# Antibody contacts on an acyl carrier protein

The surface this antibody Fv covered on an acyl carrier protein from Alphaproteobacteria comprised an acidic loop, the largely hydrophobic helix following it, and the edges of neighbouring helices and loops. All structures and outcomes described here were predicted by a model, and none came from an experiment.

Target sequence: MASVKEIVLGAIKDINEDLDMEQFANPTDETPLYGDESELDSLSLVMLVGETEARINDEFDKAIVIASEKAMSMRNSPFRSIGALVEFIEGELAEA

Starting Fv: VH: EVQLQQSGPELVKPGASVKISCKASGYDINDYAMNWVKQSPEKSLEWIGEMLPSLGLDTYNQNFKAKATLTVDQSSSTAYMQLKSLTSEDSAVYYCARTLVGSDRSYRGALDVWGTGTTVTVSS VL: DIQMTQSPASLSASVGATVTITCRTSENINNYLAWYQQRQGKSPQLLVYAASNLADGVPSRFSGSGSGTQYSLKINSLQSEDVARYYCQHGKGYPYTFGGGTQLEIK

Backbone model:
């Protein structure tokens, strides 16, 4: 059974196969997804979030929504970095 | 046909606020980032900020963080920019503009459709 | 912020001429460079994205080139309808910034 972080990194790897972005060469929890330090375009970010959601729901047999009103209203966005996204997803899985 | 229709001209007093609308038609506003740009009377262009409605994300030019607030009403397909504490330096034409999306990615910073423009005049 | 130095500020050329507008950047922008045309009283229109790709509907007499910190917009066979103000703009990172613009006139 894959962890949440492994699933997120797998989705990033697949999105990045054609983009070859330096920010994803050696990803960490601080690796940016959205904001001043990220070169990831908006369509790719939306695709990453959608692909991650599908893989998480399949792996854990759940129906969570990552791009939710809760996520959108958070003061510290879950879309700012890999670590923030993982933490948000882990929280949603614990409540489901 | 893709169009961004903006609200009409505003003549306002210093210190007031104004809310400019930008109605999108011919596409799903949730599939694209929406940008706002200021054009001064001297014709210089300044990027104000970007809103990505599908994820509820926004990013502002630091020079406009205290001046502008960007929102989107997804049900009406309308983007808004509110400008507050207006001074004569805010007199300008304001444009909304969407980010270009190609077949396999978006092109960050490339603005393929621009709104009709909204002239804001701050009287002395 | 990335500074965009656009030159010349204005130029005048005859119909049929070839003109070049340049945009120099304060750092490498990895070809995240767009060119816009703004006719008098109209909204800007995208001409070129990603340094060299023509936007849909743009005549082939327009071309973009360059890399790194230097980029150019070239107009071959200048037409009277090309009278406009032209801007470069980078999209490498936030904030996006524009060049100061180039006013093109027909003489």
């Amino acid at each position: 059974m894959a962890s949440v972080k492994e699933i997120v990194l797998g989705a990033i790897k697949d999105i990045n196969e054609d983009l070859d972005m330096e920010q994803f060469a050696n990803p960490t929890d601080e690796t940016p997804l959205y904001g001043d330090e990220s070169e990831l375009d908006s369509l790719s970010l939306v695709m990453l979030v959608g692909e991650t959601e599908a893989r998480i729901n399949d792996e854990f047999d759940k129906a969570i929504v990552i791009a939710s009103e809760k996520a959108m209203s958070m003061r510290n966005s879950p879309f700012r970095s890999i670590g923030a996204l993982v933490e948000f997803i882990e929280g949603e899985l614990a409540e489901a | 046909e893709v169009q961004l229709q903006q609200s009409g001209p505003e003549l306002v007093k210093p210190g007031a606020s104004v809310k400019i609308s930008c109605k999108a038609s011919g596409y799903d506003i949730n599939d694209y980032a929406m940008n706002w740009v200021k054009q001064s009377p001297e014709k210089s262009l300044e990027w104000i900020g970007e809103m990505l409605p599908s994820l509820g994300l926004d990013t502002y030019n630091q020079n406009f963080k205290a001046k502008a607030t960007l929102t989107v009403d997804q049900s009406s397909s309308t983007a808004y920019m509110q400008l507050k504490s207006l001074t004569s330096e805010d007199s300008a034409v304001y444009y909304c503009a969407r980010t270009l999306v190609g077949s396999d990615r978006s092109y960050r910073g490339a603005l393929d459709v621009w709104g009709t423009g909204t002239t804001v005049t701050v009287s002395s | 912020d990335i500074q965009m130095t656009q030159s010349p500020a204005s130029l005048s050329a005859s119909v049929g001429a070839t003109v070049t507008i340049t945009c120099r950047t304060s750092e490498n922008i990895n070809n995240y460079l767009a060119w816009y045309q703004q006719r008098q009283g109209k909204s800007p229109q995208l001409l070129v994205y990603a340094a060299s790709n023509l936007a849909d509907g743009v005549p082939s007499r327009f071309s973009g080139s360059g890399s790194g910190t230097q980029y150019s917009l070239k107009i071959n066979s200048l037409q009277s309808e090309d009278v406009a103000r032209y801007y470069c703009q980078h999209g490498k990172g936030y904030p996006y910034t524009f060049g100061g613009g180039t006013q093109l006139e027909i003489k």

Binder residues are marked HC (heavy chain) or LC (light chain), and unmarked residues belong to the target. Numbering runs sequentially along each chain and follows no antibody scheme. Each variant was compared with its parent, the best design at that point.

## The CDR3 loops and the start of the target helix

The first swap was HC V101Y, at a CDR-H3 valine that only grazed target Leu43. With it applied, binding was predicted to stay about the same, and the parent was kept. The tyrosine lay against Ser42 and Leu43, while HC Glu50 and LC Tyr94 both picked up Tyr34. The ring evidently fitted, but the added contacts brought no clear benefit.

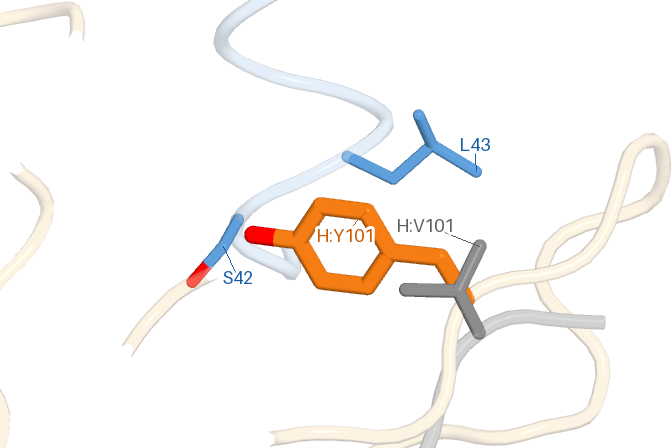
HC V101Y beside target Ser42 and Leu43, with the old side chain in gray, the new one in orange and target residues in blue. In every panel, a dashed line is a polar contact in that particular model; the discussion ignores those that don't recur across predictions.

LC K92S shortened a CDR-L3 lysine that made marginal contact with Glu39. The computed binding call was weaker than for the parent. The model could not place this variant reliably, so its contacts were unknown. Losing a positive charge beside an acidic loop was one plausible cost.

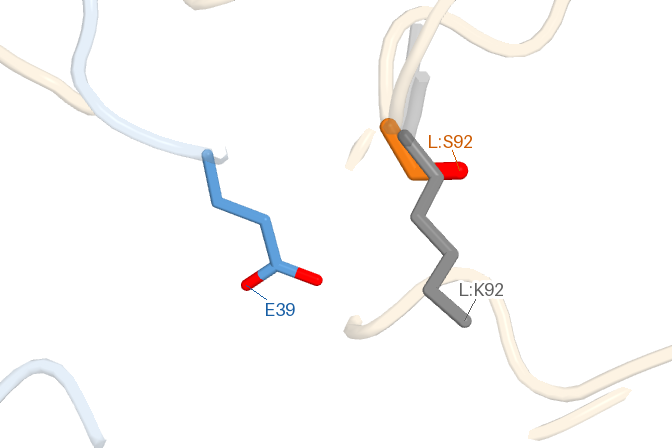
LC K92S, overlaid on the parent's pose, near target Glu39.

HC S106I replaced a serine that hydrogen-bonded to Asp41 through both backbone and side chain, and also to the backbone of Leu43. The variant's predicted binding underperformed the parent's. No dependable pose emerged. Isoleucine has no hydroxyl, and its branched bulk probably suited this polar spot at the start of the helix poorly.

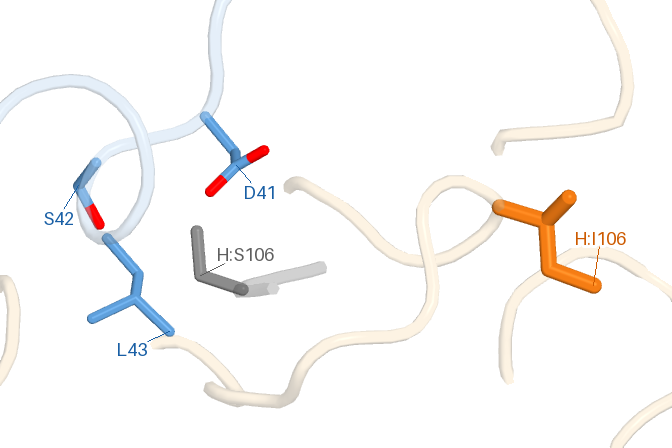
HC S106I, overlaid on the parent's pose, with target Asp41, Ser42 and Leu43.

HC S106N and LC K92L together changed the serine at Asp41 and Leu43 and the lysine near Glu39. With both applied, contact with the target was expected to weaken. The binding geometry was uncertain, and neither swap could be blamed alone. Asparagine may have been too long to reproduce the serine's bonds, while leucine again removed the lysine's charge.

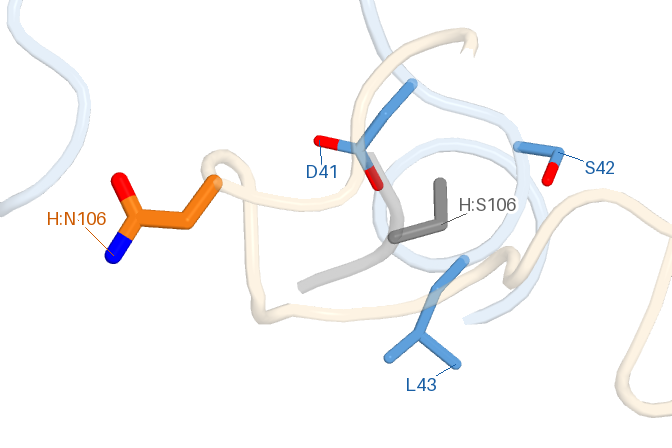
HC S106N, overlaid on the parent's pose, with target Asp41, Ser42 and Leu43.

HC L52I, at a CDR-H2 leucine resting on Ser42 and Val46, was paired with LC K92Y near Glu39. The modelled binding call came out weaker, so the starting design remained the parent. There was no trustworthy pose to interpret. Every variant lacking LC Lys92 had lost ground, which suggested that the lysine mattered, although only LC K92S tested it alone.

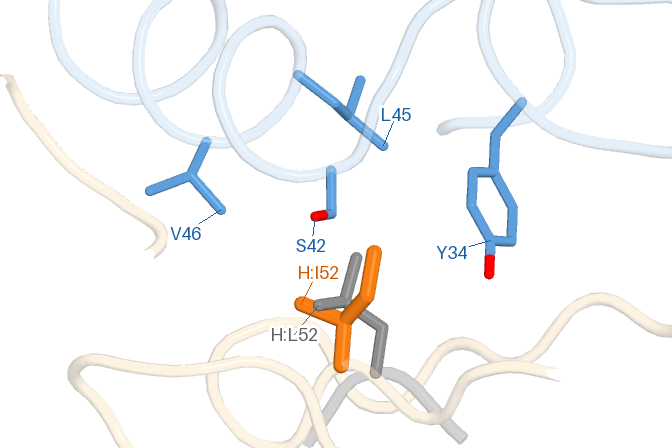
HC L52I among target Tyr34, Ser42, Leu45 and Val46.

## The heavy-chain loops on the hydrophobic face

HC G102T added a side chain where glycine had made no lasting contact with the target. This variant outperformed the parent in predicted binding and took its place. The threonine only brushed Leu43, but the Fv shifted. HC Val101 settled onto Ser42 and Val46, and the HC Gln62 backbone bonded to Glu37. Meanwhile HC Leu55 left Val46 and Val49, and HC Thr59 lost its hydrogen bond to Tyr34. The benefit was probably indirect, with threonine restricting a loop that glycine had left flexible.

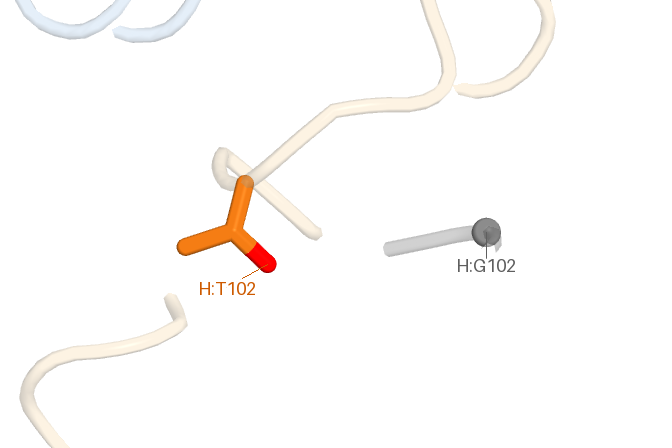
HC G102T, with the parent overlaid on the new pose and no target residue near enough to draw.

HC L57I altered a leucine that sat against Tyr34 and Phe79. With this swap, binding was predicted to weaken sharply, and it was not kept. The model found no convincing placement. Isoleucine is equally hydrophobic but branches nearer the backbone, so the fit against the two rings likely depended on shape.

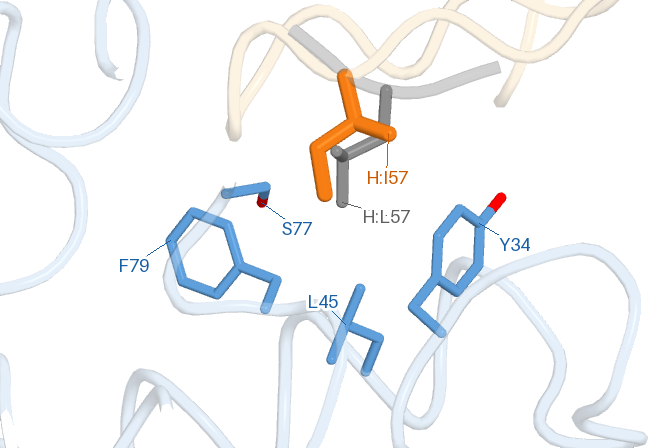
HC L57I with target Tyr34, Leu45, Ser77 and Phe79.

HC L52I returned alongside HC L100R; the first leucine lay on Ser42 and Val46, and the second just reached Leu43. The computed binding call improved, and both swaps were carried forward. HC Ile52 kept Ser42 but lost Val46, and HC Arg100 still only skimmed Leu43. Target Glu37 lost its contacts with HC Gln62 and LC Tyr94, but was also no longer close to the like-charged LC Asp1. Relief of that repulsion may have helped, though the contacts did not clearly explain the gain or assign it to either swap.

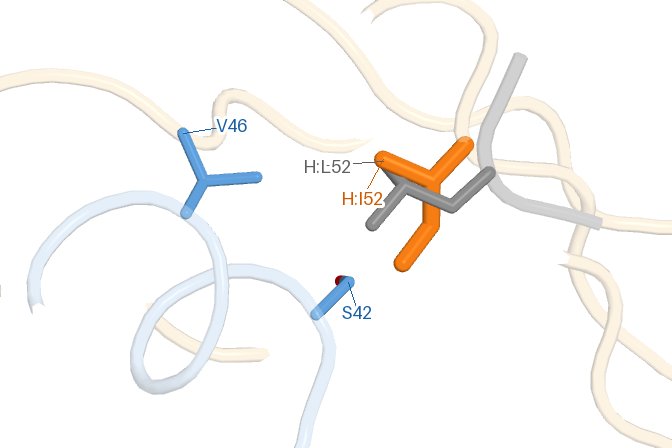
HC L52I beside target Ser42 and Val46.

HC V101I and HC R108Y came next. The valine touched Ser42, Leu43 and Val46, while the arginine by now lay along Leu19, Asp41 and Leu43, forming a salt bridge with Asp41 and a hydrogen bond to Ser44. The variant's predicted binding fell far short of the parent's. Its pose was unresolved. Tyrosine cannot form the salt bridge, which seemed the likelier cost, although crowding by the isoleucine could not be excluded.

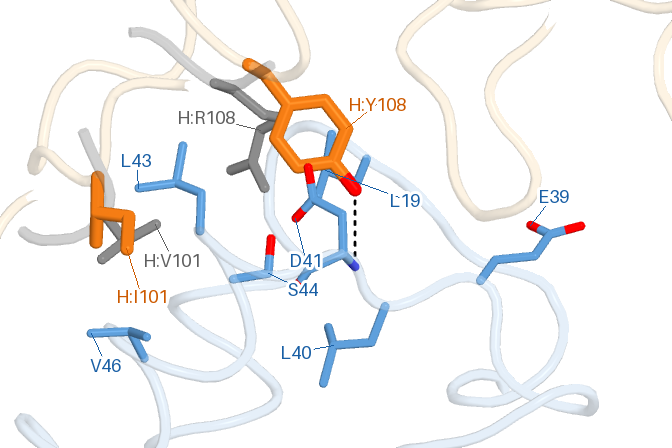
HC R108Y and HC V101I with target residues including Leu19, Asp41, Leu43, Ser44 and Val46.

HC D104W and LC N30Y put aromatic rings in place of an aspartate that grazed Leu43 and an asparagine that bonded to the Asp18 backbone. With the pair applied, binding was expected to weaken, and the parent stayed. The tryptophan scarcely reached Met47, and the tyrosine leaned on Asp18 without the hydrogen bond. The Fv moved, gaining contacts at Val46, Glu69 and Met72 but losing those of HC Glu50 with Ser42, HC Leu57 with Phe79 and HC Lys65 with Asp36. The new contacts apparently did not repay those losses.

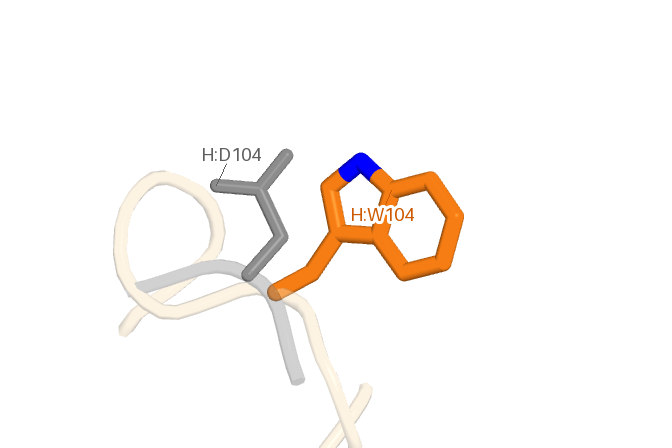
HC D104W, with the parent overlaid on the new pose and no target residue within drawing range.

## CDR-H2 and the Tyr34 loop

HC L57I was tried again on the newer parent, where the leucine still rested on Tyr34 and Phe79. The predicted binding call was much weaker. This time a pose was available, in which the isoleucine had left both rings for Met72. HC Leu55 also met Met72, and HC Arg108 no longer packed against Asp41. This supported the inference that the aromatic pair needed leucine's particular shape.

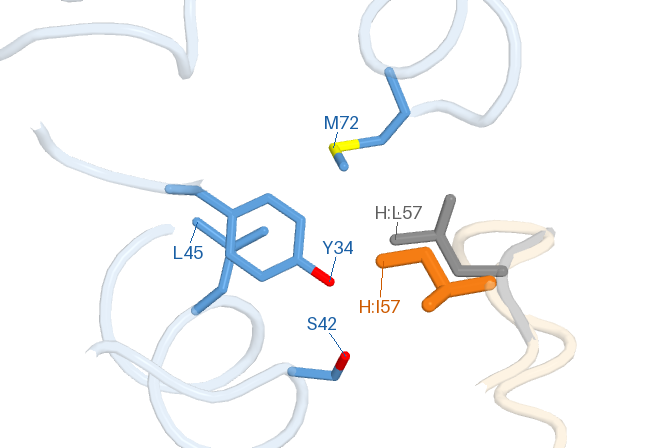
HC L57I, with the parent overlaid on the new pose, among target Tyr34, Ser42, Leu45 and Met72.

HC T59S removed a methyl group from a threonine in slight contact with Tyr34. The variant far outperformed the parent in modelled binding and became the new parent. The serine nestled against Tyr34 and Gly35 and hydrogen-bonded to the Gly35 backbone. Next to it, HC Tyr60 gained packing and a backbone hydrogen bond with Asp36. The smaller side chain probably let this strand approach the target loop while keeping a hydroxyl for bonding.

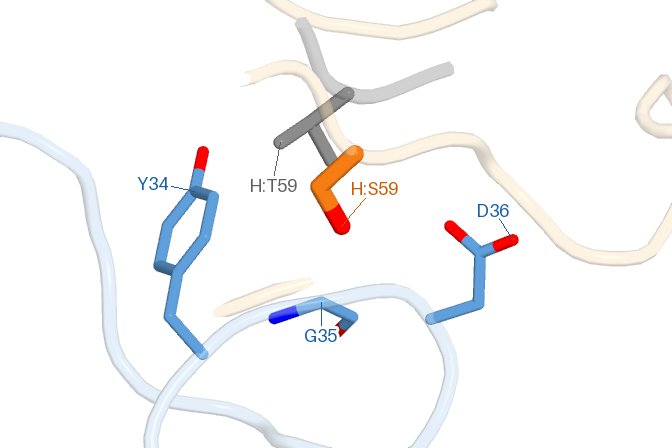
HC T59S against target Tyr34, Gly35 and Asp36.

## The polar contacts around Asp18, Asp41 and Ser42

HC E50N and HC R108K changed the glutamate bonded to Ser42 and the arginine that engaged Leu19, Asp41, Leu43 and Ser44. With both applied, binding was predicted to weaken greatly, and neither was kept. The asparagine hardly reached Ser42, and the lysine formed its salt bridge with Asp18 instead. As the pose shifted, HC Ile52 and HC Leu57 left Tyr34 for other contacts. Positive charge alone may not have replaced arginine's broad, hydrogen-bonding tip, but the loss of the glutamate could also have been responsible.

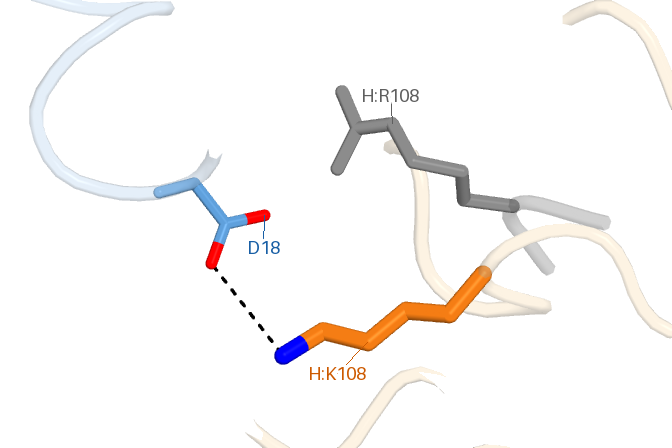
HC R108K, with the parent overlaid on the new pose, near target Asp18.

HC R100G and HC R105G removed two arginines, the first only skimming Leu43 and the second pairing with Asp18 and lying on Met47. The computed binding call was far below the parent's. HC Gly100 made no persistent contact, and HC Gly105 merely brushed Leu19 and Asp41. The Fv shifted, and HC Ser59 traded its Gly35 hydrogen bond for one to Tyr34. Both the missing salt bridge and a looser CDR-H3 could have contributed.

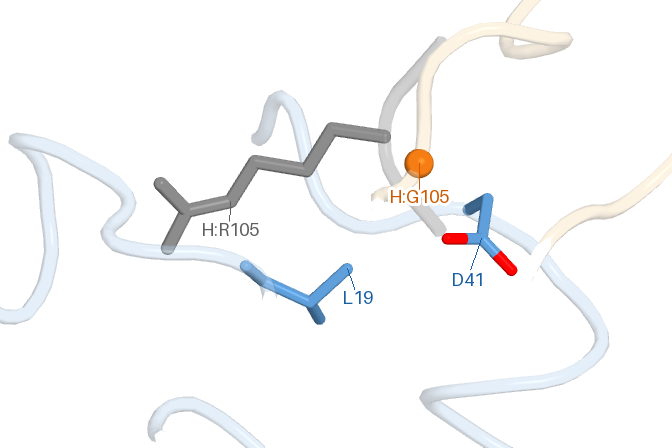
HC R105G, with the parent overlaid on the new pose, near target Leu19 and Asp41.

LC Y94F removed the hydroxyl from a tyrosine that lay against Tyr34, Glu39, Leu40 and Asp41. That residue also hydrogen-bonded to Tyr34 and the Ser42 backbone, and shared a backbone-to-backbone bond with Glu39. The variant's predicted binding underperformed the parent's by a wide margin. Phenylalanine kept the packing and the Glu39 bond but lost the bonds to Tyr34 and Ser42, which pointed to the hydroxyl as the important group. New contacts from HC Glu50 to Tyr34 and from HC Leu55 to Phe79 did not compensate.

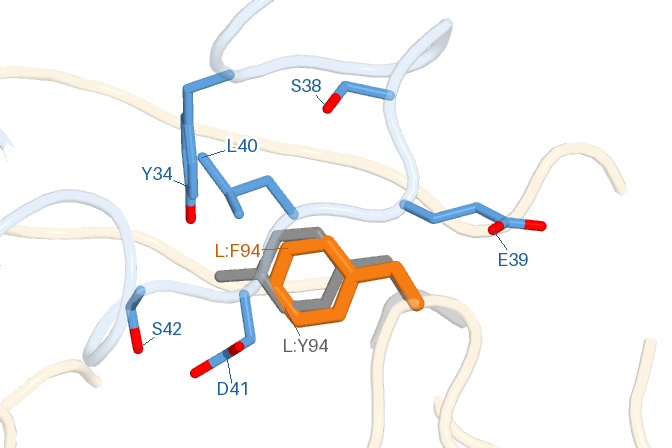
LC Y94F with target Tyr34 and the stretch from Ser38 to Ser42.

## The whole interface

The best design carried HC L52I, HC T59S, HC L100R and HC G102T, with the light chain unchanged. Its predicted binding was far better than the starting design's, and its interface was modelled with confidence.

Final Fv: VH: EVQLQQSGPELVKPGASVKISCKASGYDINDYAMNWVKQSPEKSLEWIGEMIPSLGLDSYNQNFKAKATLTVDQSSSTAYMQLKSLTSEDSAVYYCARTRVTSDRSYRGALDVWGTGTTVTVSS VL: DIQMTQSPASLSASVGATVTITCRTSENINNYLAWYQQRQGKSPQLLVYAASNLADGVPSRFSGSGSGTQYSLKINSLQSEDVARYYCQHGKGYPYTFGGGTQLEIK

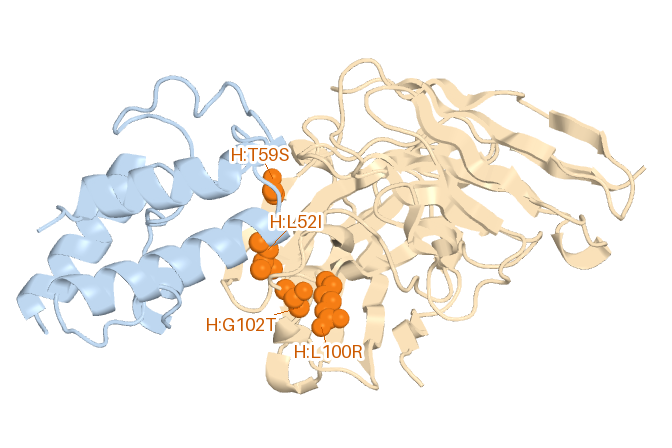
The final complex, with the target in pale blue, the binder in pale orange and side chains that differ from the start as orange spheres.

Against the target's acidic residues, the predictions favored long, positive side chains: HC Arg108 at Asp41, HC Arg105 at Asp18 and HC Lys65 at Asp36. The arginines were changed only in paired swaps, however, and that lysine was never varied. Around the Tyr34 loop and Ser42, the favored design used well-placed hydrogen bonds from a tyrosine at LC 94, a small serine at HC 59 and a glutamate at HC 50.

On the hydrophobic face, the predictions favored modest aliphatic residues, most clearly leucine at HC 57 against Tyr34 and Phe79, supported by HC Ile52, HC Leu55 and HC Val101 along the helix. They also preferred threonine to glycine at HC 102 and, on the starting design, keeping HC Ser106 and LC Lys92. The changes to avoid were trading polar contacts for bulky rings, stripping the CDR-H3 arginines, and seemingly mild swaps that moved the branch at HC 57 or removed the hydroxyl at LC 94.